Designing an antibody Fv against an Aeromicrobium ABM domain protein

A histidine, preceded by two arginines in a helical stretch rich in acidic side chains, marks this site on the target, an ABM domain-containing protein from Aeromicrobium. All structures and binding effects described here are computed, and none is measured in a laboratory.

Target sequence: MSEIVPEAVLHAATSVALVGTARARPGRADELERTLRSFLVPTRAEAGCRVYELHHGPDGDLRFYEQWADGAALAAHLATPTMQEFLDRRHELLAGDLEVTFWTPLEPVPTPDEA

Starting Fv: VH: QVQLQQSGAELVKPGASVKLSCKASGYTFTDYSIYWVKQRPGQGLEWIGEIIPSDDETNFNEKFKSKATLTVDKSSSTAYMQLSSLTSEDSAVYYCTRGYLMRYWGQGTLVTVSA VL: DIQMTQSPASLSVSVGETVTITCRASENIIPFLAWYQQKQGKSPQLLVYAASNLADGVPSRFSGSGSGTQYSLKINSLQSEDFGSYYCQHNLSDNITFGGGTKLEIK

Backbone model:
């Protein structure tokens, strides 16, 4: 793993989106899915989480899309014990590493608390 | 019990190479990254690089990219670091440690570079 | 690269006292900070991760705090086994950086 999150992303004062792929090791696909699904409800409840979605990809990988109110909200999410423990153990489940691209939304999704 | 057993002290001449080993036990070797850390006498810690045993991917501190080579032998659950073109600046204790959070550390290998 | 500056470099204290060690980052590292203890002649051991989470088995007299560029490790009611060196570490971005260390000595 060469980079967790670029510093420029963590300092963004505006919305951050990310698109990612998680590929399971042979025999670990069900466990990887259960693990990533277990993050959905708690993460959606975090301050500044605007979108947190998980999808099946066409070849059995998992695809995720996230949108955060700003870089600080994303950073707080990654600093949670749950995310830190996942990062520590991720190679138990992953073939290779997470593949993540960070994007700036053209029309950010508002949160109910910000409306 | 997780253990990282490192190879013994090395006394080497400037310009030579040395290969240090880190044998893992008490867990599935391919489930965690192995990180390497340098500590010069009386000084702090420096991260050298990471190797992901499941796919042999490496990530380096740019300072060490031309100095260190990281490899693994999955059949013996052993990680290796080769240090090349040794100078007195390379005299240090070298640690291996497991995982992103660096919870488990080897005992260290002292490398002394002396003319 | 992000530089981590620890203070003090060394500290002489007695058993039972409360100690605070600080770590300053050259840039905002948004609590991606860990603390390690290294007793003389031993390898480092994880104490705290993500600024404030105690690692398993670490006594509750240790606590971490901070955010942004300033972080602290506090040791309440210091015990004889707490002497040694302490290092902060960040793992934000694609590089890992340690502080220069704080040596905690018996007064």
């Amino acid at each position: 793993m060469s980079e967790i999150v670029p510093e420029a992303v963590l300092h963004a004062a505006t919305s951050v989106a990310l698109v990612g792929t998680a590929r399971a090791r042979p025999g670990r696909a069900d466990e990887l899915e259960r693990t990533l699904r277990s993050f959905l409800v708690p993460t959606r409840a975090e301050a500044g989480c605007r979108v947190y979605e998980l999808h099946h990809g066409p070849d059995g990988d998992l695809r995720f899309y996230e949108q955060w109110a700003d870089g600080a909200a994303l950073a707080a999410h990654l600093a949670t014990p749950t995310m830190q423990e996942f990062l520590d153990r991720r190679h138990e489940l992953l073939a290779g590493d997470l593949e993540v691209t960070f994007w700036t939304p053209l029309e950010p999704v508002p949160t109910p608390d910000e409306a | 019990q997780v253990q990282l057993q490192q190879s013994g002290a090395e006394l080497v001449k400037p310009g030579a190479s040395v290969k240090l080993s880190c044998k893992a036990s008490g867990y599935t070797f391919t489930d965690y990254s192995i990180y390497w850390v340098k500590q010069r006498p009386g000084q702090g810690l420096e991260w050298i690089g990471e190797i992901i045993p499941s796919d042999d991917e490496t990530n380096f501190n740019e300072k060490f990219k031309s100095k260190a080579t990281l490899t693994v032998d999955k059949s013996s659950s052993t990680a290796y670091m080769q240090l090349s073109s040794l100078t007195s600046e390379d005299s240090a204790v070298y640690y291996c440690t497991r995982g992103y959070l660096m919870r488990y550390w080897g005992q260290g290998t002292l490398v002394t570079v002396s003319a | 690269d992000i530089q981590m500056t620890q203070s003090p470099a060394s500290l002489s204290v007695s058993v039972g006292e409360t100690v605070t060690i600080t770590c300053r980052a050259s840039e905002n590292i948004i609590p991606f900070l860990a603390w390690y203890q290294q007793k003389q002649g031993k390898s480092p051991q994880l104490l705290v991760y993500a600024a404030s989470n105690l690692a398993d088995g670490v006594p509750s007299r240790f606590s971490g705090s901070g955010s942004g560029t300033q972080y602290s490790l506090k040791i309440n009611s210091l015990q004889s086994e707490d002497f040694g060196s302490y290092y902060c570490q960040h793992n934000l971005s694609d590089n890992i950086t340690f502080g220069g260390g704080t040596k905690l000595e018996i007064k």

Numbering is sequential along each chain. Binder residues are labelled VH or VL, and unlabelled residues belong to the target. Each mutant is made from the parent, the best design up to that point.

1. What does VH I52N/S54Q do in CDR-H2? Result: The mutant ranks better and becomes the parent. VH N52 rests against target H91, as the isoleucine does. VH S54 has no lasting contact, whereas glutamine lies against R25 and hydrogen-bonds to the backbone of H91, L94 and G96. Its longer reach is a plausible benefit, though the two mutations are not separated.

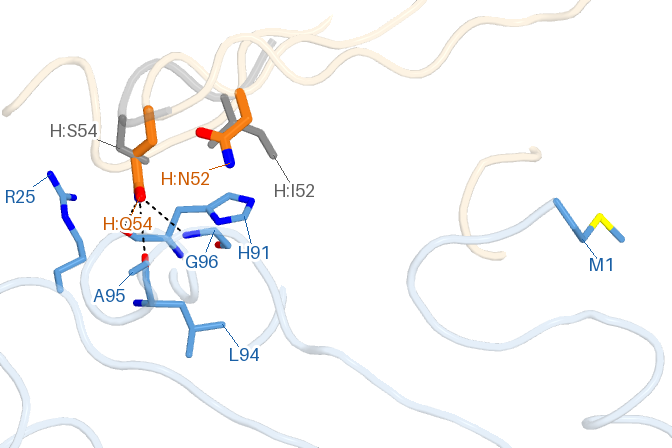
VH I52N/S54Q near R25, H91, L94 and G96, with old side chains gray, new ones orange and target residues blue. In every panel, a dashed line is a polar contact in that particular model; the description keeps to bonds found in a majority of the models.

2. How does VH Y32K/VL I30D fare? Result: It scores far below the parent and is dropped. VH K32 forms a salt bridge with D88 but gives up the tyrosine's contacts with R89 and E92, and CDR-H2 loses contacts with H91. VL residue 30 only grazes the target either way. A salt bridge may be a poor substitute for a broad aromatic surface, but either mutation could be responsible.

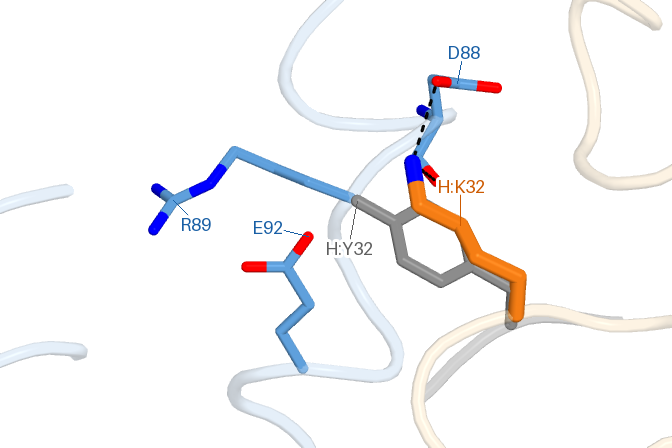
VH Y32K with target D88, R89 and E92.

3. What is the effect of VH L101M/VL N53F? Result: The pair is predicted to be harmful, so the parent stays. VH M101 keeps the leucine's contacts with D88 but loses Q84. VL F53 sits against P81 as the asparagine does, while nearby VL Y49 loses its hydrogen bond and packing with E85. Neither new side chain finds a new partner to compensate.

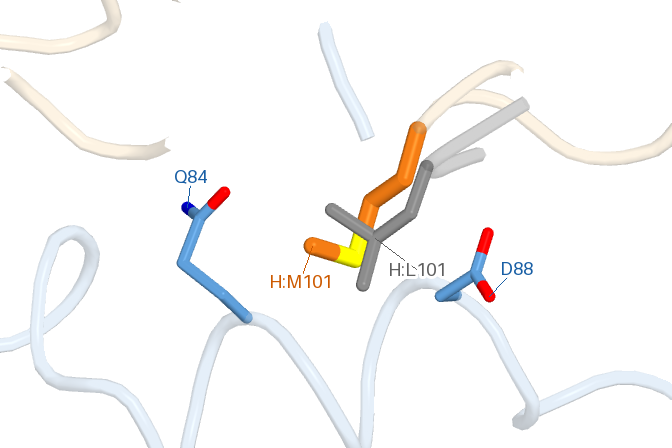
VH L101M with target Q84 and D88.

4. Where does VH D31S/VL D94S rank? Result: It ranks better and is carried forward. VH S31 gives up a salt bridge with R25, but removes a negative charge beside E92 and hydrogen-bonds to the H91 backbone. VL S94 gains a backbone hydrogen bond to S2. The pose shifts, bringing VH Y100 to Q84 and VL N28 to H11 while loosening CDR-H2. Less repulsion from an acidic target may contribute, though neither mutation can be singled out.

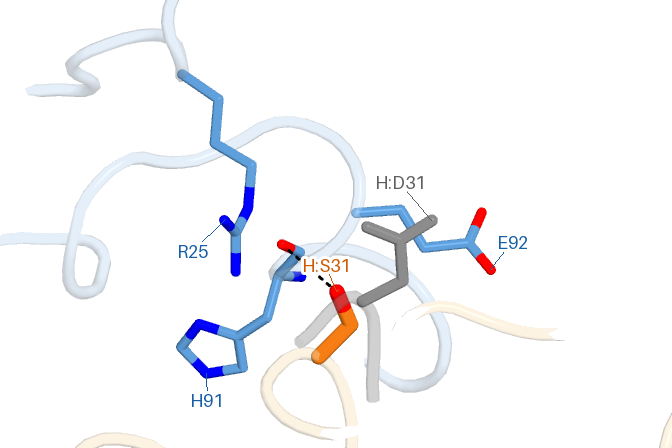
VH D31S with target R25, H91 and E92.

5. What happens with VH S31W? Result: It is computed to be unfavorable and is set aside. Tryptophan lies across R25, H91 and E92 but lacks the serine's hydrogen bond. VH Y32 loses its packing against D88, and VL Y49 against P81, suggesting that the bulk disturbs the wider fit.

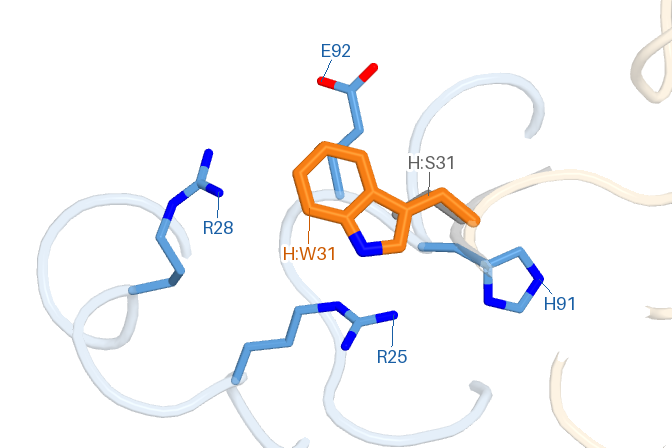
VH S31W with target R25, R28, H91 and E92.

6. How does VH S31D/VL I30G compare with the parent? Result: It scores above the parent and replaces it. VH D31 recovers the R25 salt bridge, despite nearby E92. VL G30 gives up the isoleucine's packing against L10, H11 and A75. The pose shifts, restoring CDR-H2 contacts with R25 and H91, while VH Y32 leaves E92. Improved mutants have now both removed and restored VH D31, so the accompanying VL mutations probably matter.

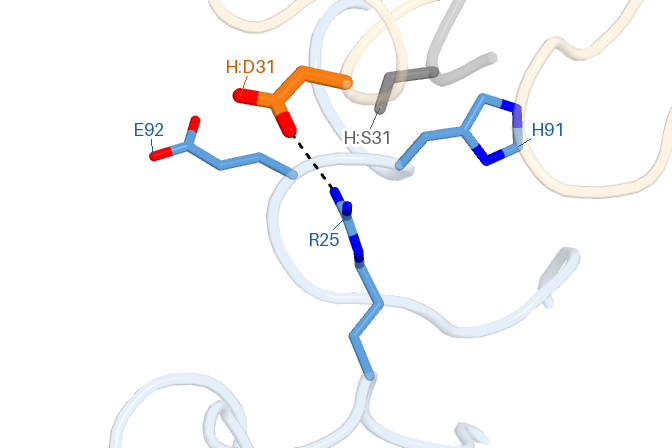
VH S31D with target R25, H91 and E92.

7. What does VL S94V do in CDR-L3? Result: It is predicted to be harmless, with no gain, and serine stays. Valine turns a glancing contact with target S2 into packing and a hydrogen bond between backbones. Extra contact at this end of the target seems to add little.

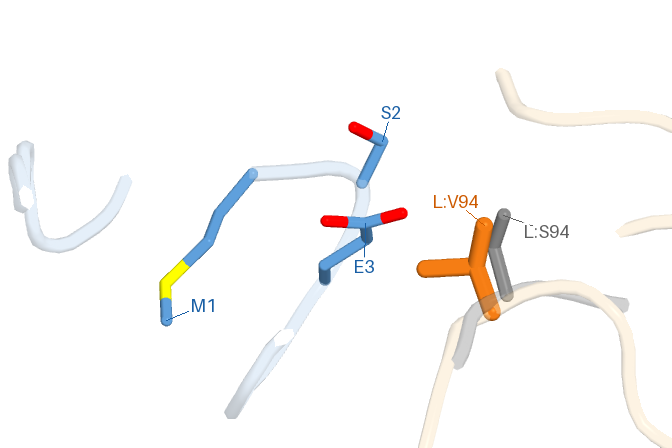
VL S94V with target M1, S2 and E3.

8. How does VL N28V fare in CDR-L1? Result: It ranks about level with the parent, which is retained. Asparagine hydrogen-bonds to H11 and rests against it, whereas valine contacts both L10 and H11. Added nonpolar contact may offset the lost bond.

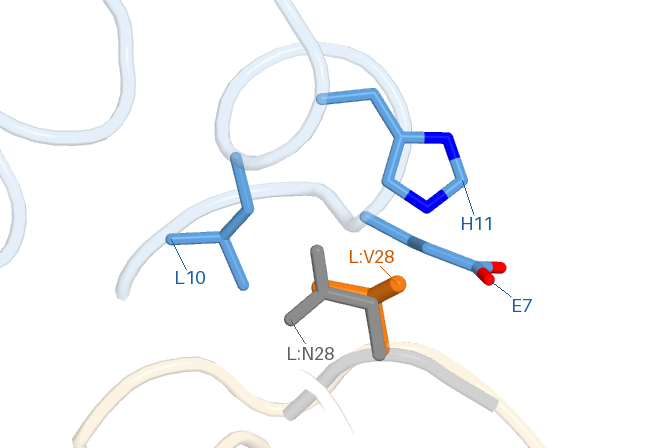
VL N28V with target E7, L10 and H11.

9. What follows from VH Q54S/VL G30F? Result: The pair is expected to reduce affinity and is dropped. VH S54 loses the glutamine's hold on R25 and the backbone of H91 and L94. VL F30 adds packing against L10, H11 and A75, but VL N28 loses its hydrogen bond to H11. This fits a useful role for VH Q54, as in mutant 1, without isolating it.

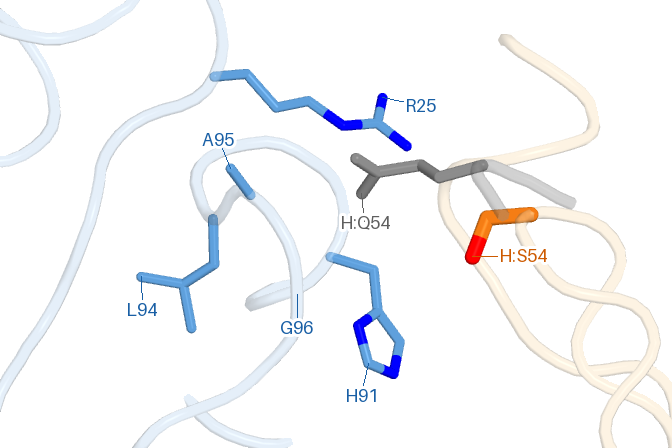
VH Q54S with target R25, H91, L94 and G96.

10. What does VH G99E/L101Y do in CDR-H3? Result: The mutant ranks far worse and is discarded. In the parent, VH G99 skims D88, and VH L101 lies against Q84 and D88. The mutant cannot be placed reliably, so repulsion from D88 and crowding by the larger side chains are only possibilities.

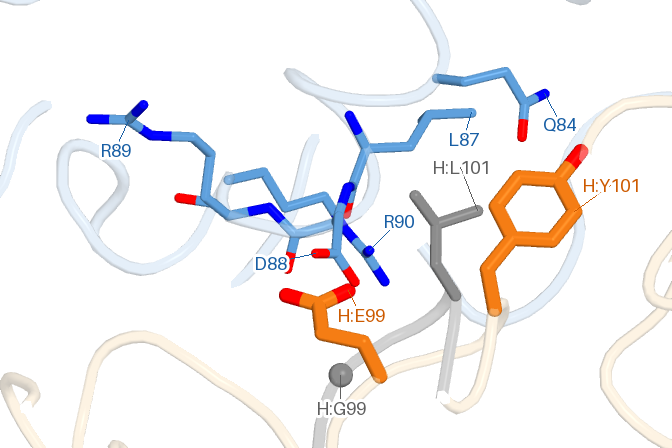
VH G99E/L101Y overlaid on the parent's pose, near target Q84, L87 and D88.

11. Where does VL F32H rank? Result: It scores far below the parent, so phenylalanine stays. That ring sits against I4, V5 and L78, a hydrophobic patch. No dependable binding geometry emerges for the mutant, but the more polar histidine probably suits these greasy neighbors poorly.

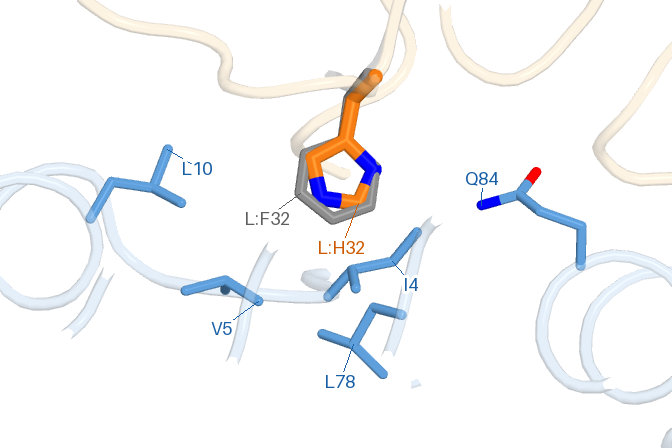
VL F32H overlaid on the parent's pose, near target I4, V5 and L78.

12. What is the effect of VH R103E/VL G30P? Result: It is computed to be strongly unfavorable and is not kept. The parent's VH R103 forms a salt bridge with E85, and VL G30 brushes L10. The mutant's placement is uncertain. Reversing the charge could repel E85, and proline could restrict the shape of CDR-L1.

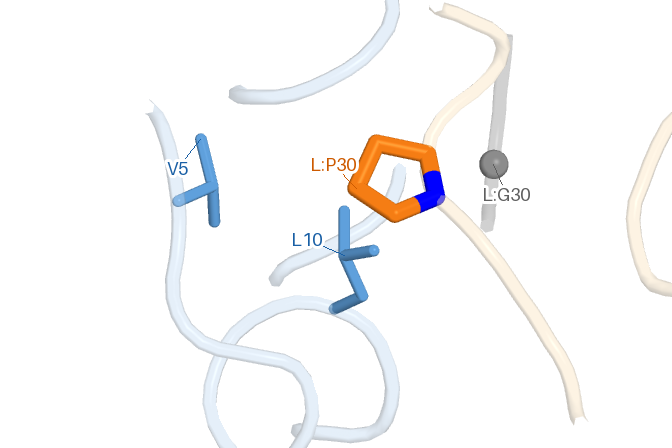
VL G30P overlaid on the parent's pose, near target V5 and L10.

13. How does VL P31K/S93T fare? Result: It ranks worse, leaving the parent in place. VL P31 fits against A75 and A79, whereas lysine scarcely reaches A79. VL residue 93 moves from E3 to E7. Despite gains elsewhere, VL N28 loses H11 and VL F32 loses I4. The alanines may prefer a compact nonpolar partner, though either mutation could carry the cost.

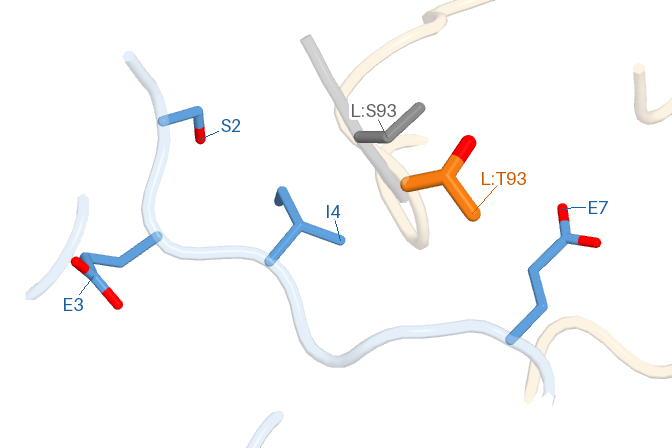
VL S93T with target S2, E3, I4 and E7.

14. What happens with VH R98S/Y100F? Result: The pair is predicted to be very harmful and is dropped. In the parent, VH R98 only grazes D88, while VH Y100 contacts I4 and L87 and bonds to D88 through its backbone. Phenylalanine could in principle do the same, and the mutant has no reliable pose, so the contacts do not explain the loss.

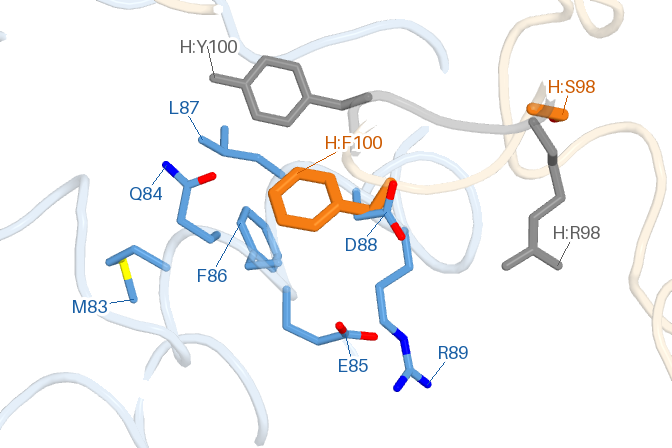
VH R98S/Y100F overlaid on the parent's pose, near target Q84, L87 and D88.

15. What does VH T30I/S33G do in CDR-H1? Result: It scores about the same and is not adopted. The hydrogen bonds from VH T30 to R25 and VH S33 to H91 disappear, and both new residues merely brush H91. These hydroxyl groups appear dispensable, for reasons the contacts leave unclear.

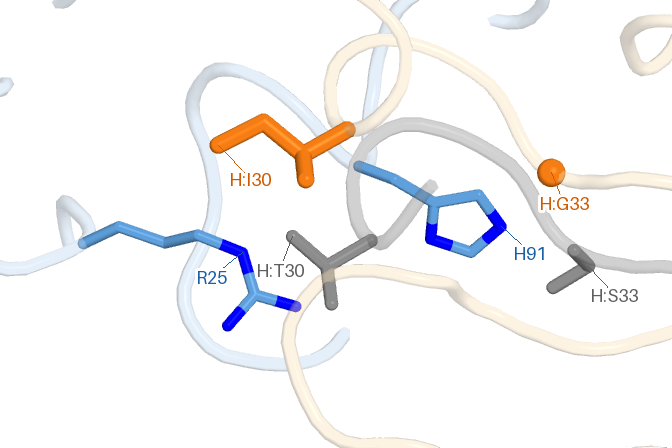
VH T30I/S33G with target R25 and H91.

16. How does VH R103W compare with the parent? Result: It is expected to reduce affinity, so arginine stays. The salt bridge with E85 vanishes, and tryptophan offers only slight contact with D88. Together with mutant 12, this suggests that the acidic helix favors a positive charge here.

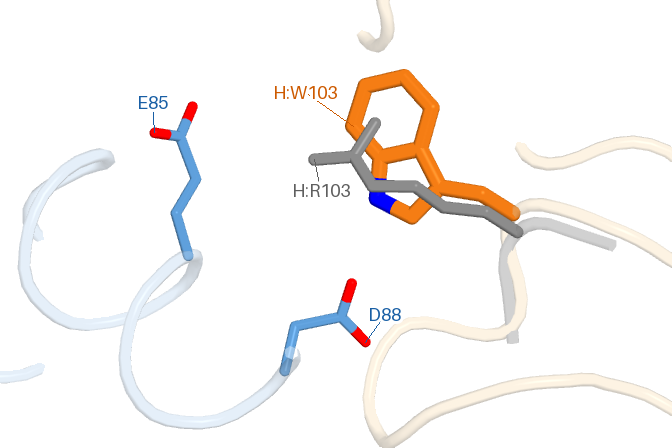
VH R103W with target E85 and D88.

17. What follows from VH S33D? Result: It is expected to enhance affinity, and the mutant becomes the parent. Aspartate keeps a hydrogen bond to H91 and adds a salt bridge with R90. Since the mutation comes alone, the gain belongs to it, probably through that charge pairing.

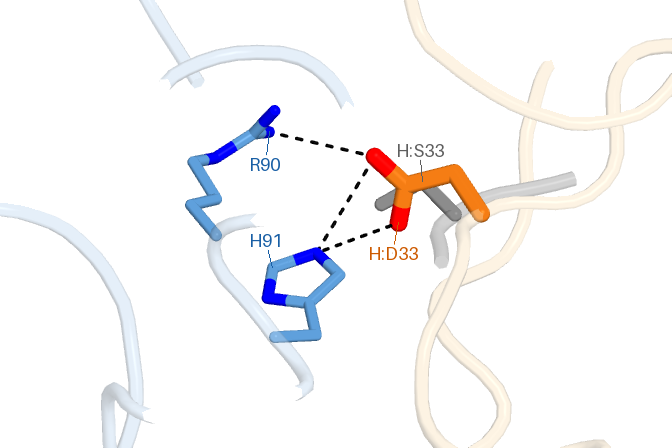
VH S33D with target R90 and H91.

18. What is the effect of VH D55S? Result: It is computed to be neutral, and the parent stays. Neither side chain makes a lasting target contact. VH D31 gains a salt bridge with R89 and a backbone hydrogen bond with H91, with no evident benefit.

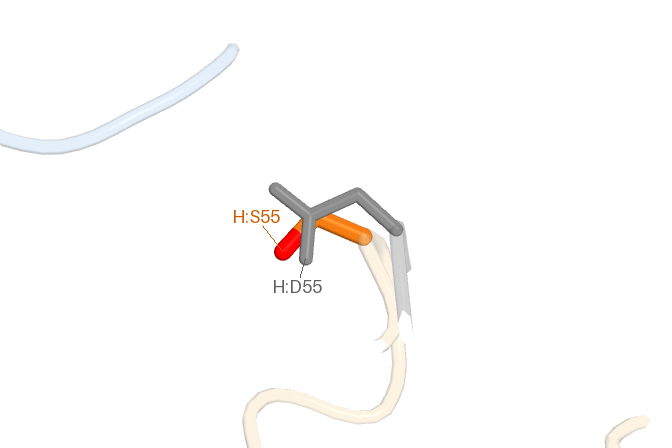
VH D55S, with no target residue close enough to draw.

The best design is mutant 17, which ranks far better than the start and has a confidently predicted interface. It carries VH S33D/I52N/S54Q and VL I30G/D94S.

Final Fv: VH: QVQLQQSGAELVKPGASVKLSCKASGYTFTDYDIYWVKQRPGQGLEWIGEINPQDDETNFNEKFKSKATLTVDKSSSTAYMQLSSLTSEDSAVYYCTRGYLMRYWGQGTLVTVSA VL: DIQMTQSPASLSVSVGETVTITCRASENIGPFLAWYQQKQGKSPQLLVYAASNLADGVPSRFSGSGSGTQYSLKINSLQSEDFGSYYCQHNLSSNITFGGGTKLEIK

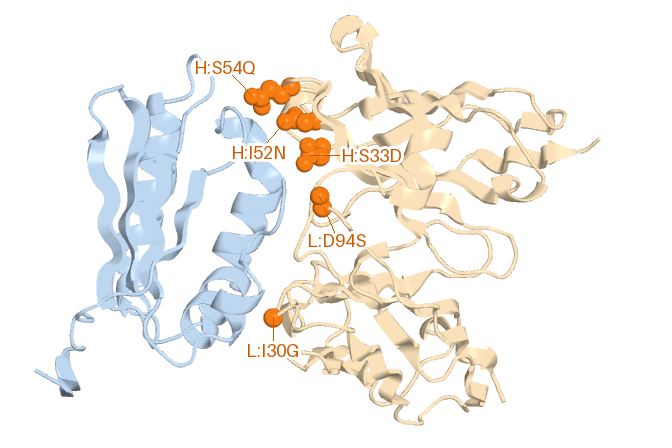
The whole final complex, with the target pale blue, the binder pale orange and side chains that differ from the start as orange spheres.

Around target R25, R90 and H91, the predictions favor acidic and polar partners. The clearest case is aspartate at VH 33. Asparagine at VH 52 and a glutamine at VH 54 that reaches the target backbone also fit, though their support comes from paired mutations. VH 31 accepts aspartate or serine. Along the acidic helix, the models favor arginine at VH 103 facing E85, with VH Y32, VH Y100 and VH L101 packing across the stretch from Q84 to R89. On the nonpolar side, they favor phenylalanine at VL 32 against I4, V5 and L78 and, less certainly, compact residues at VL 30 and VL 31. VL 28 tolerates valine, and VL 94 takes either serine or valine.

The predictions argue against tryptophan at VH 31, histidine at VL 32 and losing the positive charge at VH 103. They also advise caution with VH Y32 and with VH 98 to VH 101, where every mutant tried, each carrying two mutations, ranks worse.